# Reading a minibinder interface, mutation by mutation

The starting design is a helical minibinder of 74 residues that rests its first and fourth helices against the molybdopterin synthase sulfur carrier subunit from Chloracidobacterium.

Target sequence: MTVSTRLDIAVFGQCRALIGQPTASVQVSVPTTAAAVLAAVCRQYPQLAPFEGSLLVAVNEEYARPDTPIRAGDDVAVFPPIAGG

Starting design: SPEQLRFYRMILKQGKKEGLEDSPDFKKLISAIRAYFRGEGTVEEIEKRAENFKDYPDLLEIILHLIQVIKEEQ

Folding the sequences together gives this model.
Amino acid sequence: MTVSTRLDIAVFGQCRALIGQPTASVQVSVPTTAAAVLAAVCRQYPQLAPFEGSLLVAVNEEYARPDTPIRAGDDVAVFPPIAGG
Amino acid sequence: SPEQLRFYRMILKQGKKEGLEDSPDFKKLISAIRAYFRGEGTVEEIEKRAENFKDYPDLLEIILHLIQVIKEEQ
């Protein structure tokens, strides 16, 4: 069973500069994956779409793999690579 | 700040994941960050300690984000 919810995702670095605000807000059906949330962010904020393949995702203060589950209430952050980019 | 604490907690978790809890270099990094939070250290000392983690690219990214947030908030 999935539930539609709004996630407020913390953004940092160039991501924050590109969207002009500290959070990205997206509507998603949970449970979902980090990859699906990142895709939703890039659809809602097209300025980020060129960078989708290089953006890093953290869930509950740990790096996420593309298949890492995301549930309602999870803390999600998106940020660009600094050293690896 | 909450953003600095986020990246600090990520550093602690990533260091544990990579088996670095007992590493002298990791302990020195953590000490430098804590000294900075106490007002007893500088962001430059954190940068110096970050140089020891070139072989740990995932951890280094988190450290660099902490440094970036610190500099943006100063």

Binder helix 1 lays E3, R6 and F7 against target F12, and M10 against target A58, E61 and F79. Salt bridges join binder R6 to target D75, and binder R9 and K13 to target E61. On helix 4, binder D58 and I62 touch target Y63, while binder E61 and H65 hydrogen-bond to the target backbone between P80 and G84.

Every structure and effect on binding described here comes from a computational model, and none is measured. Each candidate is compared with the parent sequence, meaning the best design up to that point.

## 1. K13R+L64Y

With K13R+L64Y, the complex is predicted to form less readily. Arginine at binder position 13 keeps the salt bridge to target E61 but loses lysine's contact with target E62 and its hydrogen bond to the backbone of target N60. On helix 4, tyrosine touches target I82 and A83 just as leucine does. The lost contacts point to K13R, though neither mutation is tested alone.

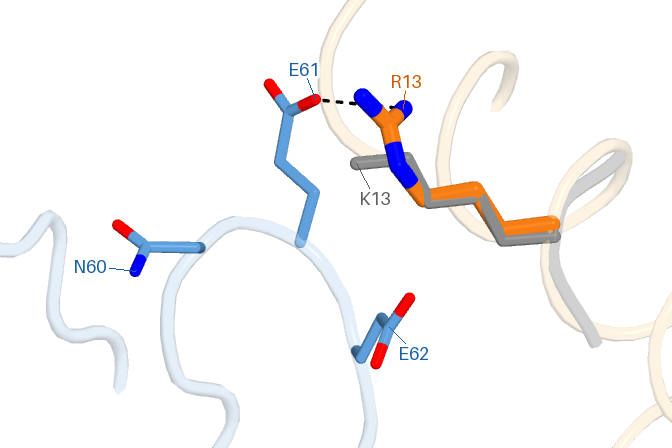
K13R beside target N60, E61 and E62, with the old side chain gray, the new one orange and target residues blue. The close-ups each come from a single predicted structure, whose polar contacts are dashed; the discussion ignores those that don't recur across predictions.

## 2. R6N+E61W

The computed binding outlook for R6N+E61W is strongly negative. The model cannot place this candidate reliably, so its contacts are unknown. Asparagine lacks the charge that pairs binder R6 with target D75, and tryptophan may be too bulky beside target P81, I82 and A83.

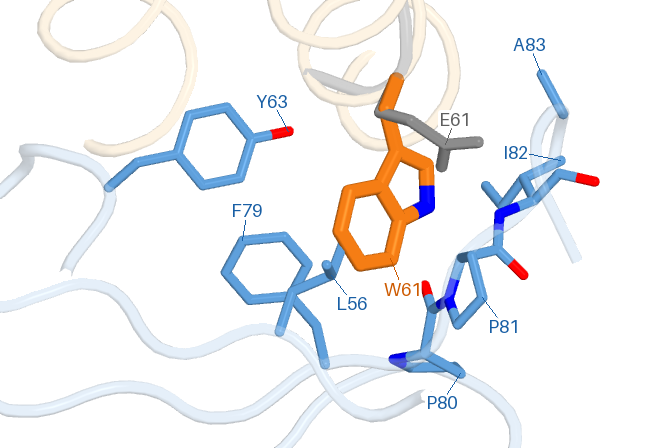
E61W laid onto the parent sequence's pose, near target Y63, P81 and I82.

## 3. E61L

Computed against the parent sequence, E61L is far worse for binding. Binder E61 hydrogen-bonds to the backbone of target I82, A83 and G84, whereas leucine only rests against target Y63 and I82. Contacts along helix 1 also change: binder K13 loses its salt bridge to target E61, and binder K17 gains one to target E62. The cost may reflect both the lost hydrogen bonds and this rearrangement.

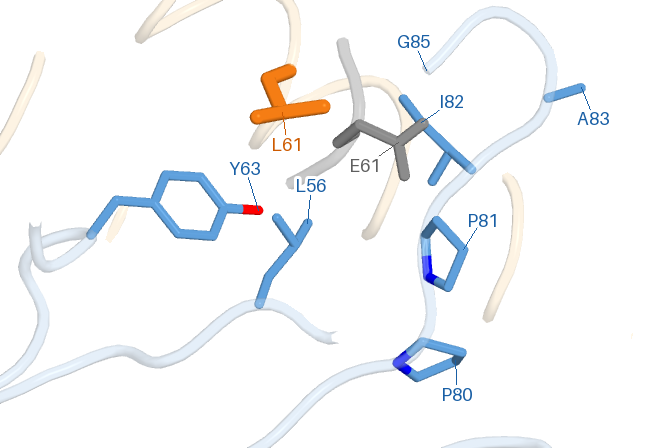
E61L among target Y63, P81, I82 and A83.

## 4. E61W+H65N

The model's output for E61W+H65N is severely impaired binding. In the parent sequence, both residues tie helix 4 to the target backbone, and binder H65 also lies against target F79, P80 and I82. Replacing both may loosen that attachment, but there is no dependable structure to confirm it.

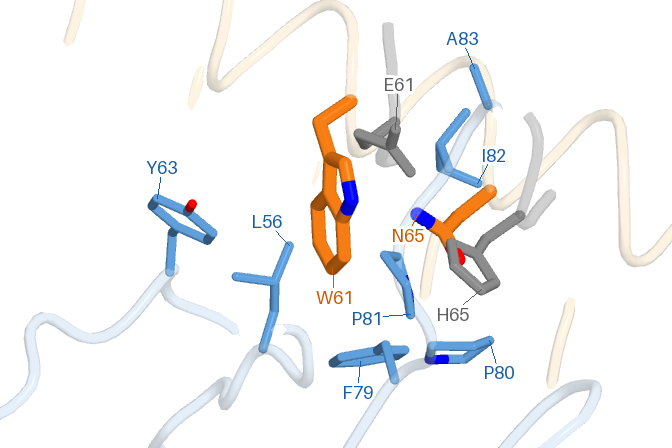
E61W+H65N with target Y63 and the target loop from P80 to A83.

## 5. R6A+E61D

The R6A+E61D variant is expected to bind much less tightly than the parent sequence. Alanine still touches target F12 but gives up target A77 and the salt bridge to target D75. Aspartate, one carbon shorter than glutamate, hydrogen-bonds to target Y63 instead of the loop backbone, and the whole binder shifts. Conserving a charge does not necessarily conserve its contacts.

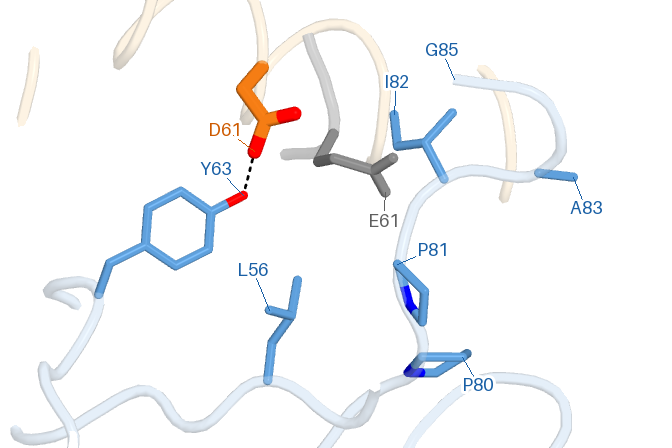
E61D near target Y63, I82 and A83.

## 6. D58L+E61N

With D58L+E61N, the modelled complex forms more readily, and this candidate becomes the parent sequence. Binder position 58 keeps its packing and backbone hydrogen bond with target Y63. Binder N61, whose amide can both donate and accept hydrogen bonds, links target Y63 to the backbone of target I82. Binder K17 also gains a salt bridge to target E62. Removing two negative charges may suit this acidic surface, although the share of each mutation is unknown.

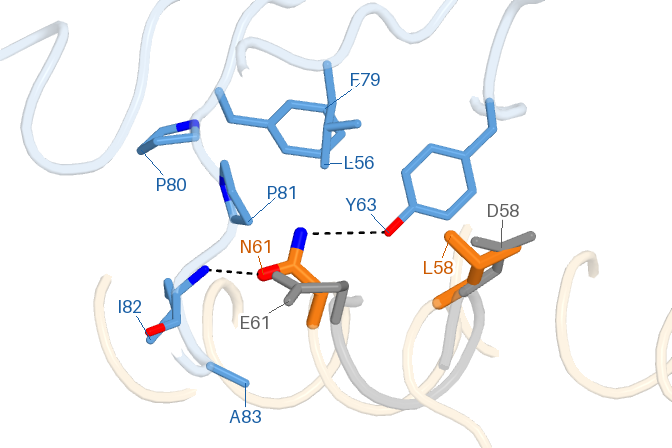
D58L+E61N beside target Y63, P81 and I82.

## 7. E3F

The predicted binding outlook for E3F is negative. Near the start of helix 1, glutamate and phenylalanine both lie against target F12, so the ring finds no new partner. The contacts leave the decline unexplained, though losing an acid near target R16 could contribute.

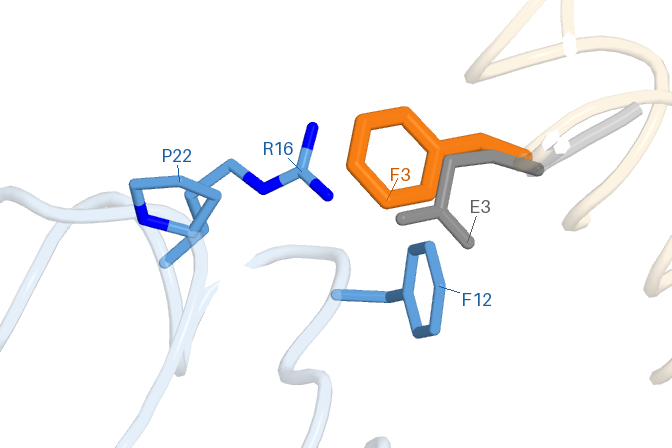
E3F with target F12, R16 and P22.

## 8. M10L

Relative to the parent sequence, M10L is computed to be strongly negative for binding. Leucine on helix 1 keeps target A58 and E61 but trades target F79 for E62, while binder F7 picks up the F79 contact. A branched side chain may fit this spot less well than slender, flexible methionine, despite their similar size.

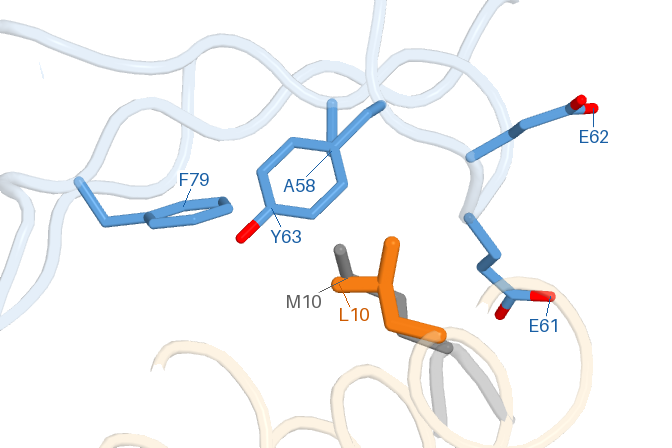
M10L among target A58, E61, E62 and F79.

## 9. E3N+H65G

For E3N+H65G, the model reports impaired binding. Asparagine preserves the contact with target F12. Glycine only grazes target I82, losing histidine's packing against target F79 and P80 and its hydrogen bond to the P80 backbone. That loss is the likelier cause, and glycine also tends to destabilize helices, but E3N may share the cost.

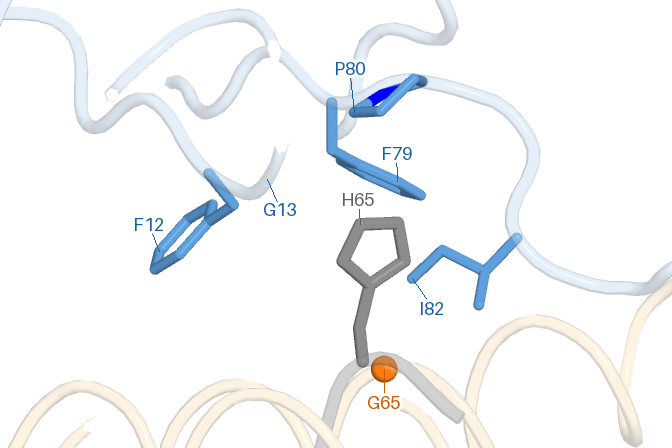
H65G facing target F79, P80 and I82.

## 10. I62L

The I62L variant is predicted to bind more tightly than the parent sequence and replaces it. Isoleucine at this helix 4 position touches target Y63, while leucine reaches both Y63 and F79. Moving the branch one carbon farther from the backbone seems to fit these aromatic rings better, outweighing a lost contact between binder L64 and target A83.

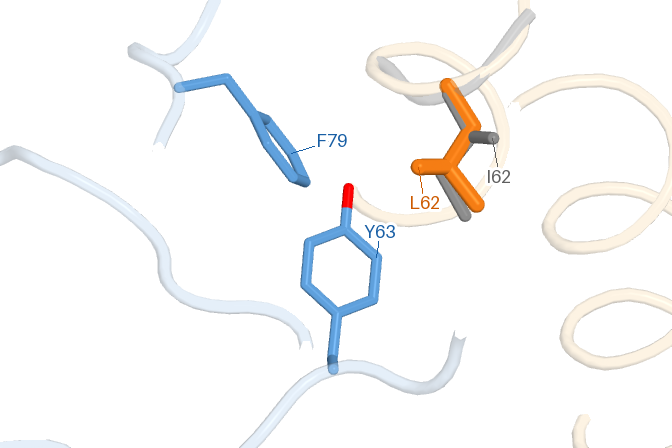
I62L beside target Y63 and F79.

## 11. E3D+V69I

After E3D+V69I, the complex is expected to form more readily, so both mutations enter the parent sequence. Binder E3 by now has a salt bridge to target R16, which aspartate preserves along with the contact to target F12. On helix 4, valine scarcely reaches that ring, but the larger isoleucine settles against it. Binder F7 also gains target F79. Fuller coverage of the aromatic patch plausibly helps, though neither mutation is isolated.

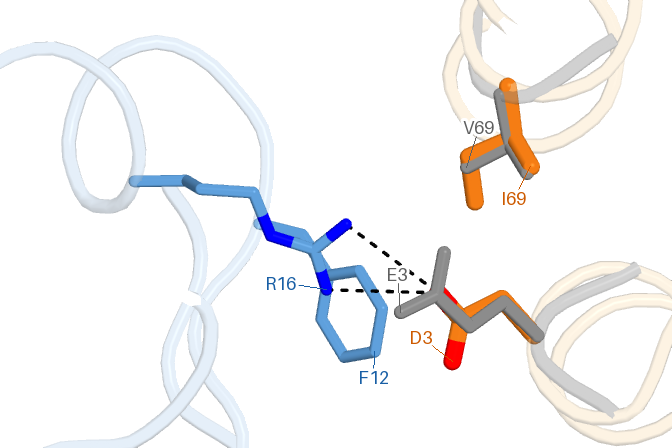
E3D+V69I with target F12 and R16.

## 12. L58K

The modelled binding outlook for L58K is neutral, and the parent sequence keeps leucine. Lysine makes the same packing contact and backbone hydrogen bond with target Y63. A bond made through the main chain needs no particular side chain, which may explain the tolerance.

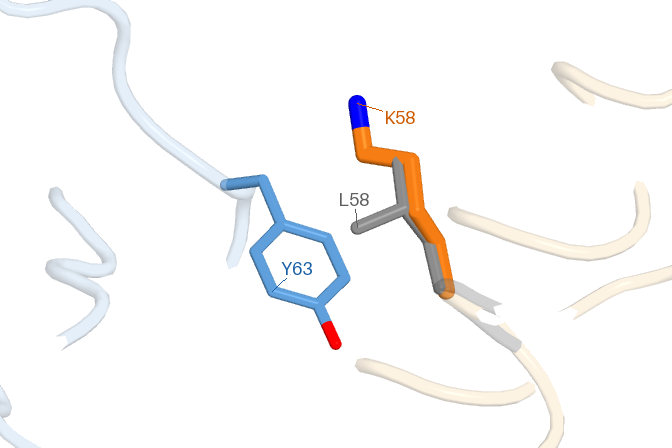
L58K next to target Y63.

## 13. F7D+R9E

Computed against the parent sequence, F7D+R9E comes out far worse for binding. No trustworthy arrangement emerges, so chemistry is the only guide. Aspartate replaces a ring that lies against target F12 and F79, and glutamate turns the partner of target E61 into a like charge. Either could disrupt the seating of helix 1.

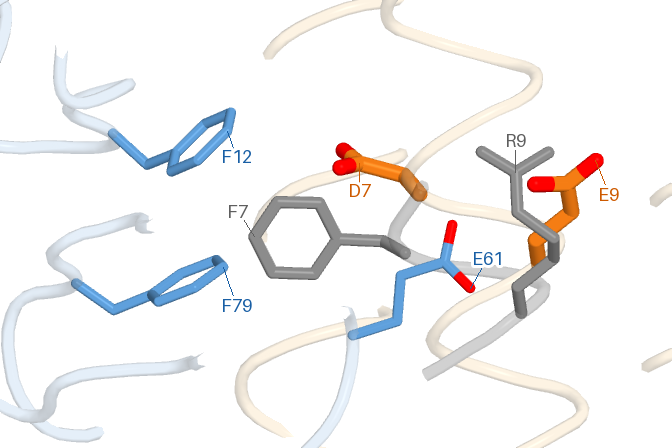
F7D+R9E with target F12, E61 and F79.

## 14. R6N+M10N

The model returns greatly impaired binding for R6N+M10N. In the parent sequence, binder R6 touches target F12 and pairs with target D75, while binder M10 rests on target E61. Two short, neutral amides probably cannot cover the same ground, although the candidate's placement is too uncertain to tell.

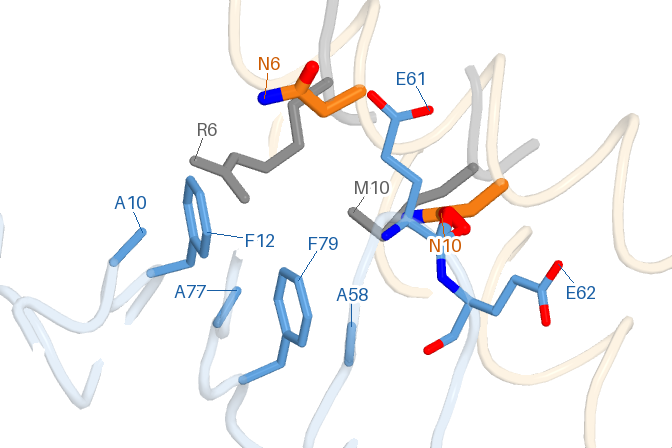
R6N+M10N with target F12, A58, E61 and A77.

## 15. R6A+H65S

The R6A+H65S variant is predicted to bind far less tightly than the parent sequence. Alanine loses target F12 and the D75 salt bridge, and only brushes target E61. Serine loses the hydrogen bond to target P80 and retains just glancing contact with target F79 and I82. Both helices appear to lose support at once.

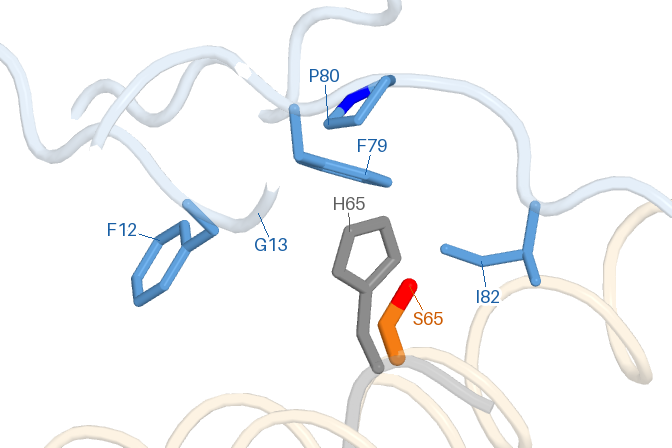
H65S near target F12, F79, P80 and I82.

## 16. K13N+L62R

With K13N+L62R, the complex is computed to form much less readily. The model settles on no reliable structure. Asparagine removes the positive charge beside target E61 and E62, while arginine brings a long, charged group to leucine's place against target Y63 and F79. Both are plausible mismatches.

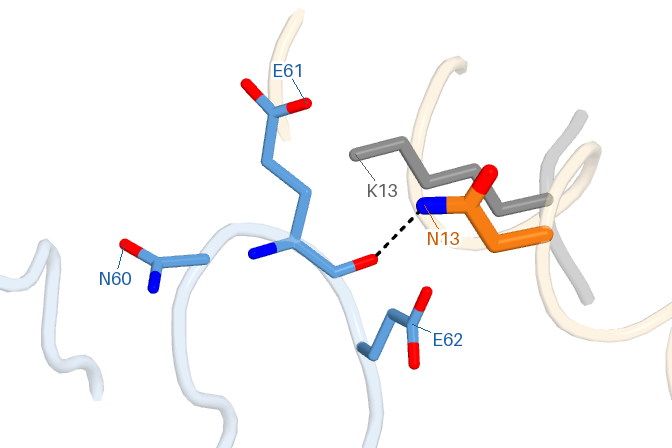
K13N with target N60, E61 and E62.

## 17. M10Y+L62Y

The binding outlook predicted for M10Y+L62Y is negative. Binder Y10 touches target A58 as well as E61, and binder Y62 retains target Y63 and F79. However, binder K13 exchanges its bonds to target N60 and E61 for a salt bridge to target E62. The larger rings may be accommodated at the expense of these polar contacts.

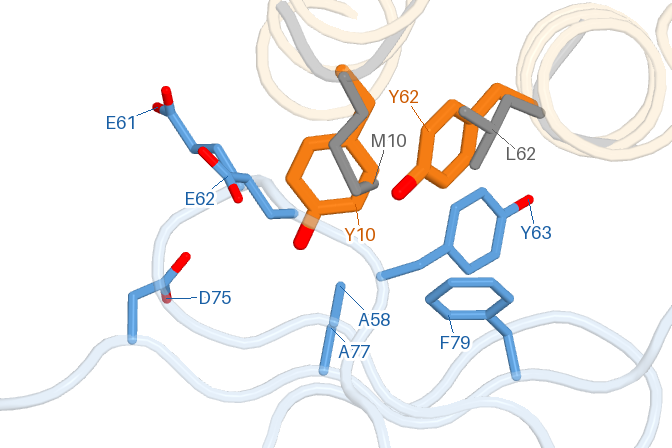
M10Y+L62Y among target A58, E61, Y63 and F79.

## 18. K17V+N61F

Compared with the parent sequence, K17V+N61F is computed to harm binding severely. Binder K17 only skims target E62 and Y63 in the parent sequence, whereas binder N61 hydrogen-bonds to target Y63 and I82. Phenylalanine may crowd that site, and valine is a poorer helix former than lysine, but without a credible structure the cause stays open.

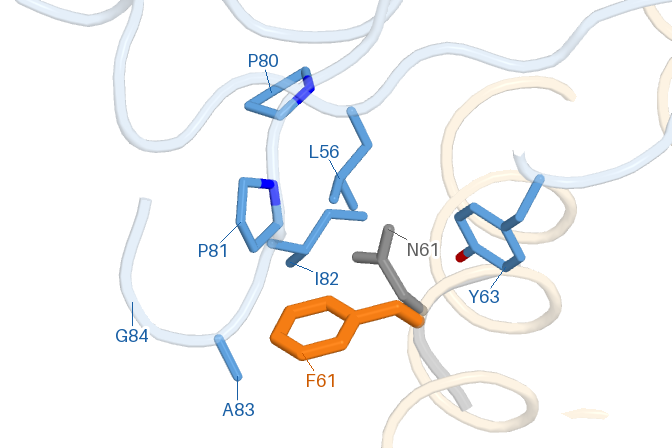
N61F laid onto the parent sequence's pose, near target Y63, P81 and I82.

## 19. L58K+N61I

The model's output for L58K+N61I is essentially unaltered binding, so the parent sequence stands. Lysine again preserves the contacts with target Y63. Isoleucine gives up asparagine's hydrogen bonds but nestles against target L56, F79 and P81. Since L58K alone is neutral, this packing seems to compensate. Leucine fares much worse at position 61 in candidate 3, but it has different contacts and a different parent sequence.

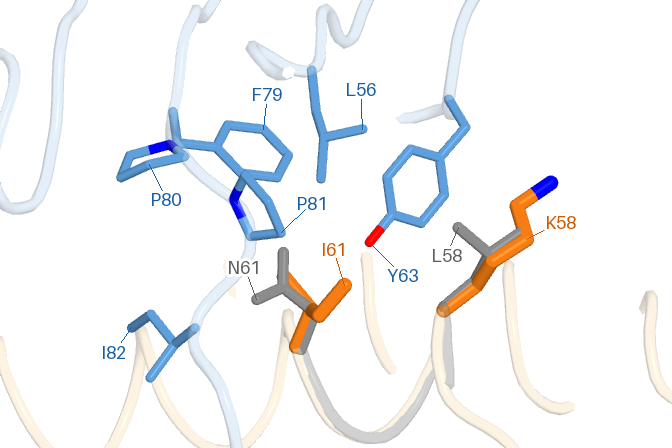
L58K+N61I with target L56, Y63, F79 and P81.

## What the predictions favor

The best design in the series is candidate 11, which carries E3D+D58L+E61N+I62L+V69I. Its predicted binding is far better than that of the starting design, and its interface is modelled with confidence.

Final design: SPDQLRFYRMILKQGKKEGLEDSPDFKKLISAIRAYFRGEGTVEEIEKRAENFKDYPLLLNLILHLIQIIKEEQ

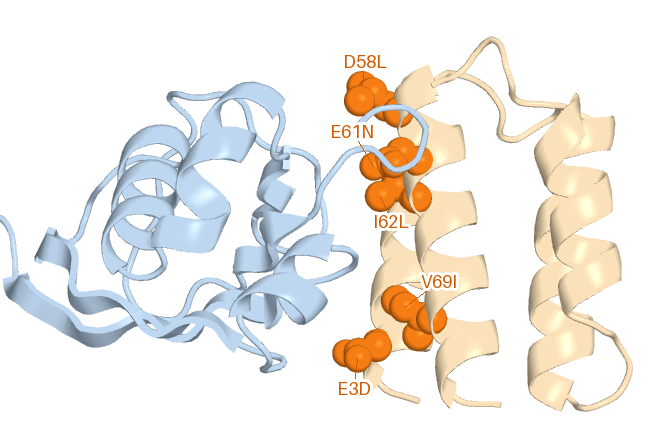
The final complex, with the target pale blue, the binder pale orange and side chains that differ from the start as orange spheres.

The predictions favor a binder that covers target F12, Y63 and F79 with well-fitted nonpolar side chains, here binder F7, L62 and I69. Methionine is the preferred residue among those tried at binder position 10. Around these, the best design offers complementary charges: an acid at binder position 3 for target R16, binder R6 for target D75, and binder R9 and K13 for target E61.

Along the target loop from P80 to I82, the favored designs keep binder H65, which both packs and hydrogen-bonds. Binder position 61 accepts either a hydrogen-bonding asparagine or, alongside K58, a closely packed isoleucine, and position 58 takes leucine or lysine about equally well.

The clearest binder mutations to avoid are E3F, M10L and E61L, each predicted to weaken binding on its own. With less certainty, because they appear only in pairs, the predictions also disfavor aromatic rings at position 61, small side chains at 6 or 65, charges at 7 or 62, and replacement of R9 or K13.